Mutations in a minibinder against Protein Syd

The target is Protein Syd from Aliidiomarina: MSDVVKALTKLHERYQSAYEEQDLLPQTDYMEEWSGTCYQGEVKYGLIGWKPCKQEPEFDFSAIEKGLELSLHTDVAEFYGSFYAGDLHLSYAGEDFTLLQVIHPQDADRLQRNLIGHVLMQQRLKQEVTLFVGVGTSSEDLIISVDNKTGVVGLEYVGKEQHAKLANSLAELLANATPRVVTDQ

The starting binder, our first template, is: RKKSEREEAMELLEKLEKYLEELEEKIKNGNKDGIIEAIRKLKKPLNDGDDDDDDEDEEDIRLLRAFYRVMVKAGSFRFKTFLSLFFALLE

Backbone model:
Amino acid sequence: MSDVVKALTKLHERYQSAYEEQDLLPQTDYMEEWSGTCYQGEVKYGLIGWKPCKQEPEFDFSAIEKGLELSLHTDVAEFYGSFYAGDLHLSYAGEDFTLLQVIHPQDADRLQRNLIGHVLMQQRLKQEVTLFVGVGTSSEDLIISVDNKTGVVGLEYVGKEQHAKLANSLAELLANATPRVVTDQ
Amino acid sequence: RKKSEREEAMELLEKLEKYLEELEEKIKNGNKDGIIEAIRKLKKPLNDGDDDDDDEDEEDIRLLRAFYRVMVKAGSFRFKTFLSLFFALLE
């Protein structure tokens, strides 16, 4: 089990406990076709509760890497390929942010498409490649990303390179992040 | 009649959105050769601009932000992010 998978497993436990201590479940948007993975309880106003469940990670980046002519950092594959889950609202190092997960196999297809699009735009801009893993809360354009060469987790504005380091690695971020209990999405 | 920069950006974004949908379908079907071809097809409109021009960098940044906001919105309806795609293109 990789350091990313170990840290993410423990984070999901902490995340669920933080909500359960308030007699809550984290919520996500309901899609009827995505039933049968991590959804819990009944739909209410277009939202449903969720709990994480493991997926067998068969993230095969080989075709994507061949098309891009670029090797992609495996931390990101492990991050997205470990669980079906909703978004993770977190705090770390004075920053509030939301990390993405995959809620369903069809969501994984869209995520891969978006990662490819992001990398291609960075290549057009002649920027260092990063792989997004989340969104910030202080600005609409702020994202959380993994530097493809180094594995460093940082902050960047859309269309610009990382301007701040958040953690030395994704595993460090996941091991030390604090869940935020959000009641309105 | 000459198209405005806004109209040209919108046409490029629509083309890129279409190609991203095609890529997603290839990923869904597990079609490895199709994925490679779809990525190469996306590269064409992104690379068809002029080479090595400082003015291009500013237009490219605006186009990228608009494209990225469209991509994020279309790809993640679970985000509670508010993207004003057409207002970003007006600025």

Every structure here is a prediction, and each effect on binding is computed from the modelled interface, not measured.

1. We begin with Arg78Asn, and computed binding goes down. In the template, this loop arginine lies against the target's Trp34 and Ile103, forms salt bridges with Asp87 and Asp107, and hydrogen-bonds to the Gln101 backbone. Asparagine, short and neutral, only grazes the target's Arg113. The site probably calls for both reach and positive charge.

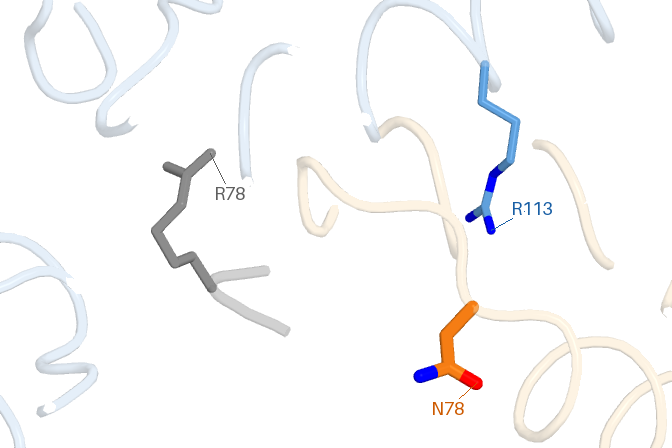
Arg78Asn near target Arg113, with the old binder overlaid on the new pose; in close-ups the old side chain is gray, the new one orange and target residues blue. Here and below, any dashes link polar atoms that lie close in one sampled model; the description keeps to bonds found in a majority of the models.

2. Glu24Asp + Lys28Pro is computed to be strongly unfavorable, and the model cannot place the binder reliably. The template's Glu24, in helix 1, forms salt bridges with target Arg110 and Arg113, while Lys28 hardly meets the target. Aspartate keeps the charge but may fall short, and proline may disrupt the helix. We cannot separate the two effects.

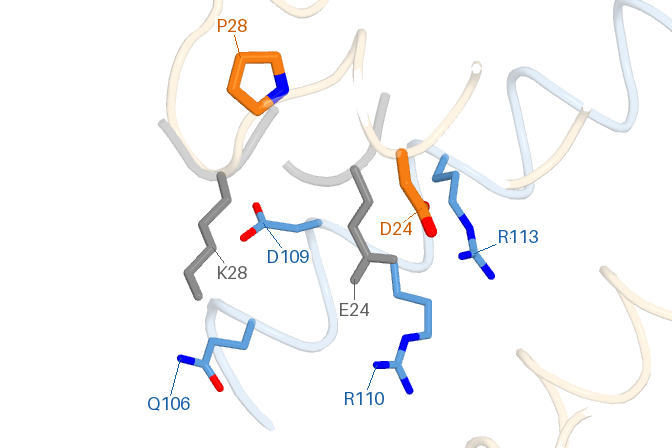
Glu24Asp + Lys28Pro, overlaid on the template's pose, with target Gln106, Asp109, Arg110 and Arg113.

3. With Gly49Ser, computed binding falls. This loop glycine has no lasting contact, and serine adds a hydrogen bond to target Arg124. Elsewhere, though, binder Met71 loses target His118, and binder Arg78 loses Ile103. Perhaps the loop needs glycine's flexibility, but the contacts leave the cause unclear.

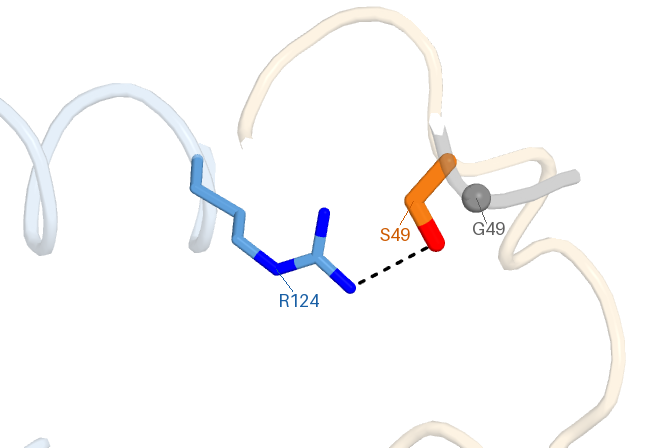
Gly49Ser beside target Arg124.

4. Next is Ile36Leu + Arg78Lys, where computed binding drops sharply and no dependable pose emerges. In the template, Ile36 of helix 2 rests against target Ala63 and Lys66, and leucine would present a different shape there. Lysine keeps Arg78's charge but lacks its flat guanidinium group, which can bond to several partners at once. Either mutation could be responsible.

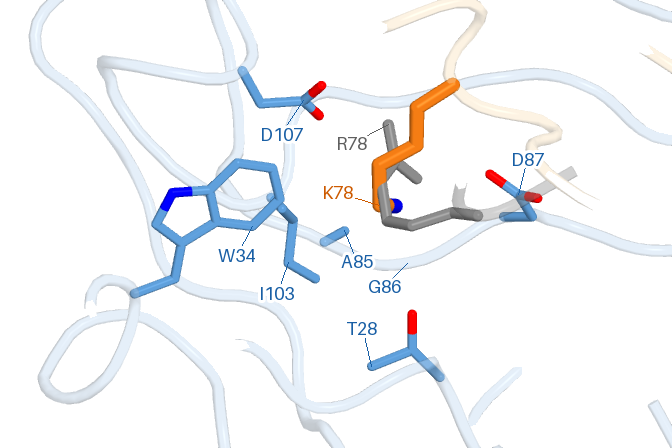
Arg78Lys, overlaid on the template's pose, with target residues including Trp34, Asp87, Ile103 and Asp107.

5. Leu23Ile + Lys43Val is computed to be unfavorable. Ile23 keeps leucine's contact with target Ile116 but gives up Arg113, as does the binder's nearby Ile27. Val43 still meets target Leu120, but lacks the amino group with which lysine can hydrogen-bond to the Gly67 backbone. Both new residues also branch close to the backbone, which helices tend to disfavor, so either may contribute.

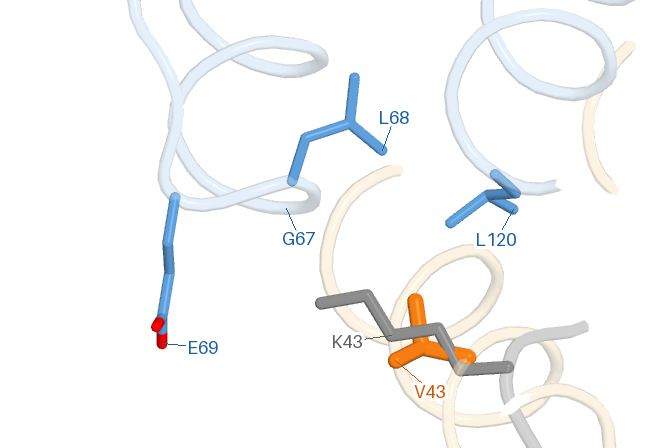
Lys43Val with target Gly67, Leu68, Glu69 and Leu120.

6. Leu46Tyr + Asn47Val lowers computed binding. Tyr46 retains the backbone hydrogen bond to target Arg124 but loses leucine's hydrophobic contacts with Leu120 and Met121. Val47 settles against target Leu120, Gln123 and Arg124, where asparagine made only a glancing contact. Binder Lys43 trades its Gly67 bond for a salt bridge with target Glu69, and binder Asp57 pairs with Arg124. These gains apparently fail to replace the original fit.

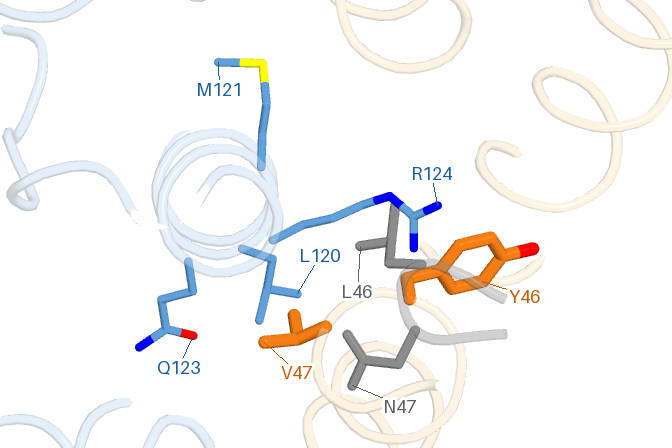
Leu46Tyr + Asn47Val with target Leu120, Met121, Gln123 and Arg124.

7. For Ile36Ala + Ala74Ser, the computed effect is unfavorable. Ala36 gives up isoleucine's contacts with target Ala63 and Lys66 and just brushes Gly67. Ser74 hydrogen-bonds to target Arg113 and makes a backbone bond with Arg110, where alanine had no stable partner. The lost packing plausibly outweighs these polar gains, though neither mutation is tested alone.

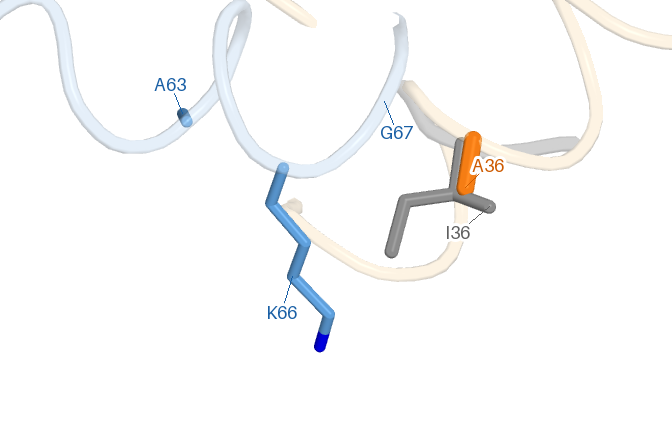
Ile36Ala with target Ala63, Lys66 and Gly67.

8. Phe82Ile leaves computed binding essentially unchanged. Neither side chain at this loop position stays in contact with the target, which likely explains the tolerance. Binder Arg78 slips off target Ile103 at no evident cost. We are still working from the starting template.

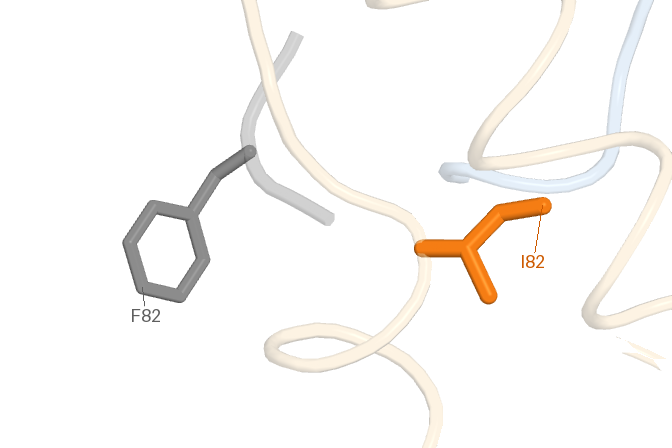
Phe82Ile, with the old binder overlaid on the new pose and no target residue near enough to draw.

9. Now take Leu46Gln alone: computed binding goes down. Glutamine holds none of leucine's contacts with target Leu120, Met121 and Arg124. Binder Phe67 also leaves Met121, Met71 leaves His118, and Lys43 again switches from Gly67 to the target's Glu69. Together with the tyrosine candidate, this suggests that the greasy patch prefers a wholly nonpolar side chain of about leucine's size.

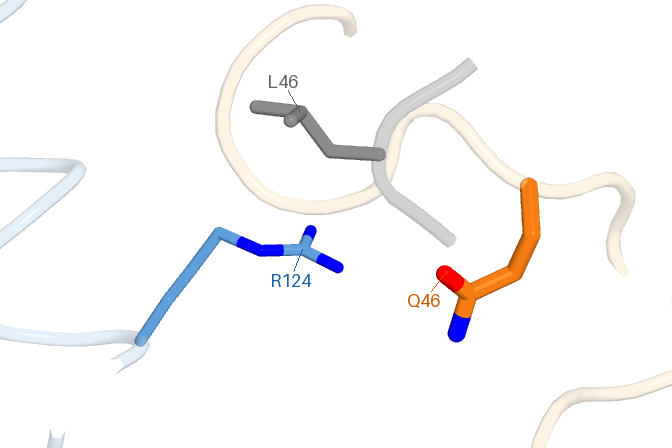
Leu46Gln near target Arg124, with the old binder overlaid on the new pose.

10. Ile27Glu + Ala74Trp is computed to be highly unfavorable, leaving the binder's position uncertain. The template's Ile27 lies against target Asp109, Gln112 and Arg113, so glutamate would replace a nonpolar contact with a negative charge beside an aspartate. Tryptophan, meanwhile, may be too bulky for the space at binder position 74. Both explanations remain inferences.

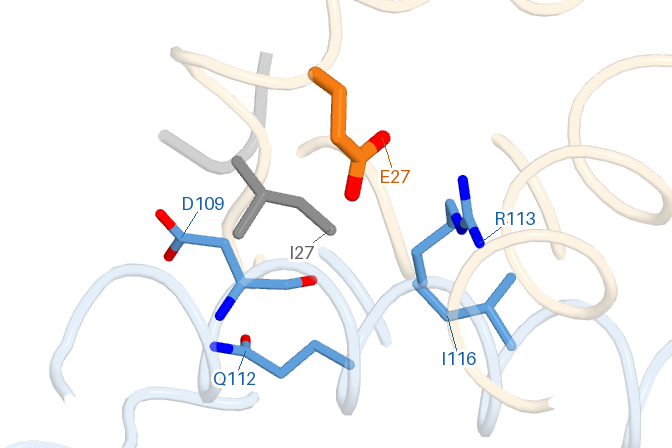
Ile27Glu, overlaid on the template's pose, with target Asp109, Gln112, Arg113 and Ile116.

11. Tyr68Met is computed to be favorable. Tyrosine, in helix 3, touches target His118 and Val158. Methionine keeps His118 and exchanges Val158 for Met121, Gln122 and Gly159, so a flexible chain may fit here more easily than a rigid ring. Binder Met71 gains a backbone hydrogen bond with target Asn114, although Arg78 loses Ile103 and its salt bridge to Asp107. This candidate becomes the template.

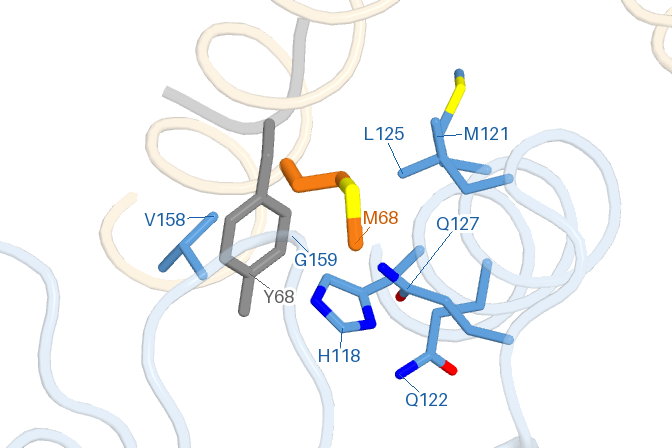
Tyr68Met with target residues including His118, Met121, Gln122, Val158 and Gly159.

12. With Gly75Thr + Phe82Pro, computed binding goes up. Gly75 only skims target Trp34 and Asp107. Threonine, offering both a methyl and a hydroxyl, nestles against Leu111 and Phe132, hydrogen-bonds to Asn114 and makes a backbone bond with Arg110. Binder Ala74 also gains a backbone bond with Arg110, and Arg65 bonds to the target's Gly159 backbone, while Met71 loses its bond to Asn114. Pro82 stays off the target. The contacts point toward threonine, but proline could help by stiffening the loop. We carry both into the template.

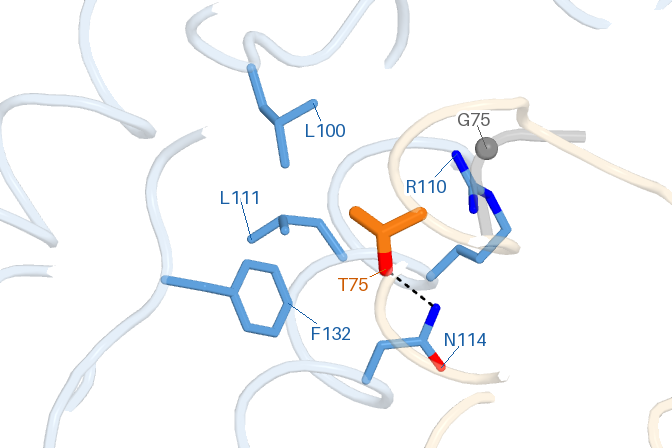
Gly75Thr with target Leu100, Arg110, Leu111, Asn114 and Phe132.

13. Ile39Gln + Ala74Leu brings a steep fall in computed binding, with no trustworthy model of the complex. The template's Ile39 sits among target Ile64, Gly67, Leu68 and Ile116, a nonpolar setting where glutamine's amide would struggle to find partners. Leucine may also crowd the spot where Ala74 approaches target Arg110. The pairing prevents us from blaming just one.

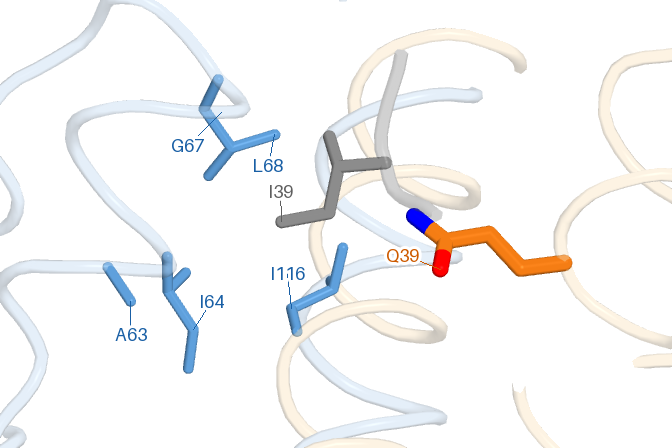
Ile39Gln, overlaid on the template's pose, with target Ala63, Ile64, Gly67, Leu68 and Ile116.

14. Leu64Trp + Met68Ser is computed to be roughly neutral. Trp64 keeps leucine's contacts with target Arg124 and Leu125 and adds Met121, while Ser68 has only faint contact with the surface methionine covered. Binder Ile61 loses Leu125. The larger residue may compensate for the smaller, or the earlier gain at position 68 may owe much to removing tyrosine. The template stays as it is.

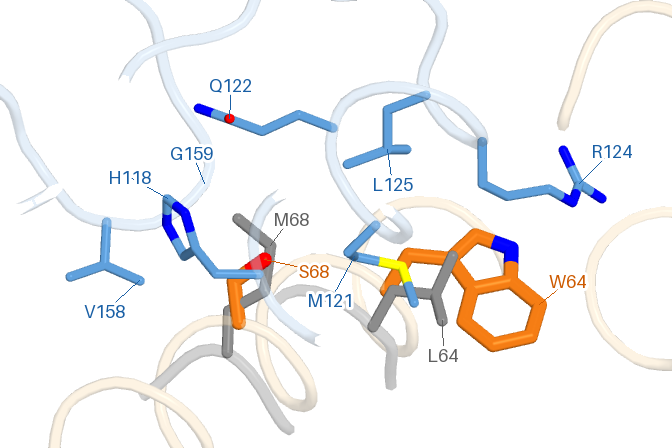
Leu64Trp + Met68Ser with target residues including His118, Met121, Gln122, Arg124 and Leu125.

15. Lys80His makes little difference to computed binding. Neither residue engages the target consistently from this loop position. Contact with target Leu125 passes from binder Leu64 to Met68, apparently an even exchange, and we keep Lys80.

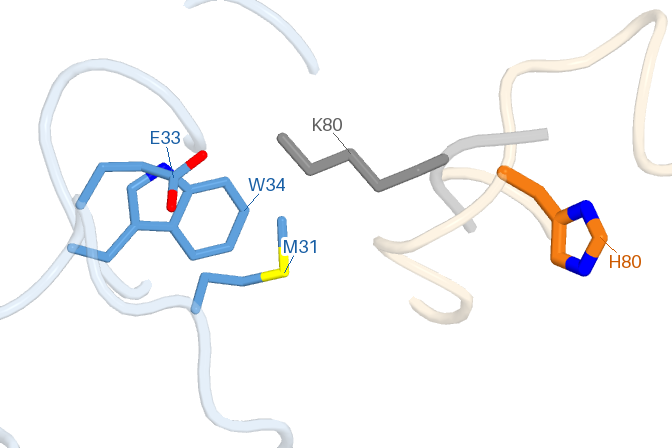
Lys80His with target Met31, Glu33 and Trp34.

The best design overall is candidate 12, carrying Tyr68Met + Gly75Thr + Phe82Pro. Its interface is modelled with confidence, and its predicted binding is far better than the starting binder's.

Its sequence is: RKKSEREEAMELLEKLEKYLEELEEKIKNGNKDGIIEAIRKLKKPLNDGDDDDDDEDEEDIRLLRAFMRVMVKATSFRFKTPLSLFFALLE

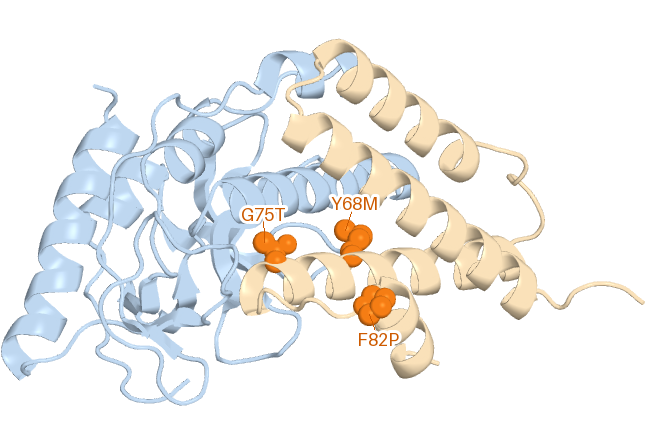
The final complex, with the target pale blue, the binder pale orange and the side chains that differ from the start as orange spheres.

So what does Syd want from a binder? The predictions favor a nonpolar face on helix 2, with Ile35, Ile36 and Ile39 covering the target helix around Ala63 to Leu68, and Leu42 and Leu46 meeting Leu120. On helix 3, they favor Phe67 and Met71 against the target's Asn114 to Met121 stretch, methionine over tyrosine at 68, and a small residue with both polar and nonpolar character at 75, here threonine, tested only alongside Pro82.

Around that core, the favored design uses long, charged side chains. Binder Arg78 reaches the target's Asp87 and Asp107, Glu24 pairs with Arg113, and Lys43 bonds to the Gly67 backbone. Binder Lys32, Arg69 and Lys73, never varied, pair with target Asp60, Asp141 and Glu140. Loop positions 80 and 82 appear tolerant.

The predictions argue most directly against asparagine at binder position 78, glutamine at 46 and serine at 49. More tentatively, since these mutations came in pairs, they discourage polar residues at 27 and 39, reshaping Ile36, bulk at 74, and shortening Glu24 or putting proline in helix 1. Throughout, they favor keeping the hydrophobic fit intact over trading it for an extra hydrogen bond or salt bridge.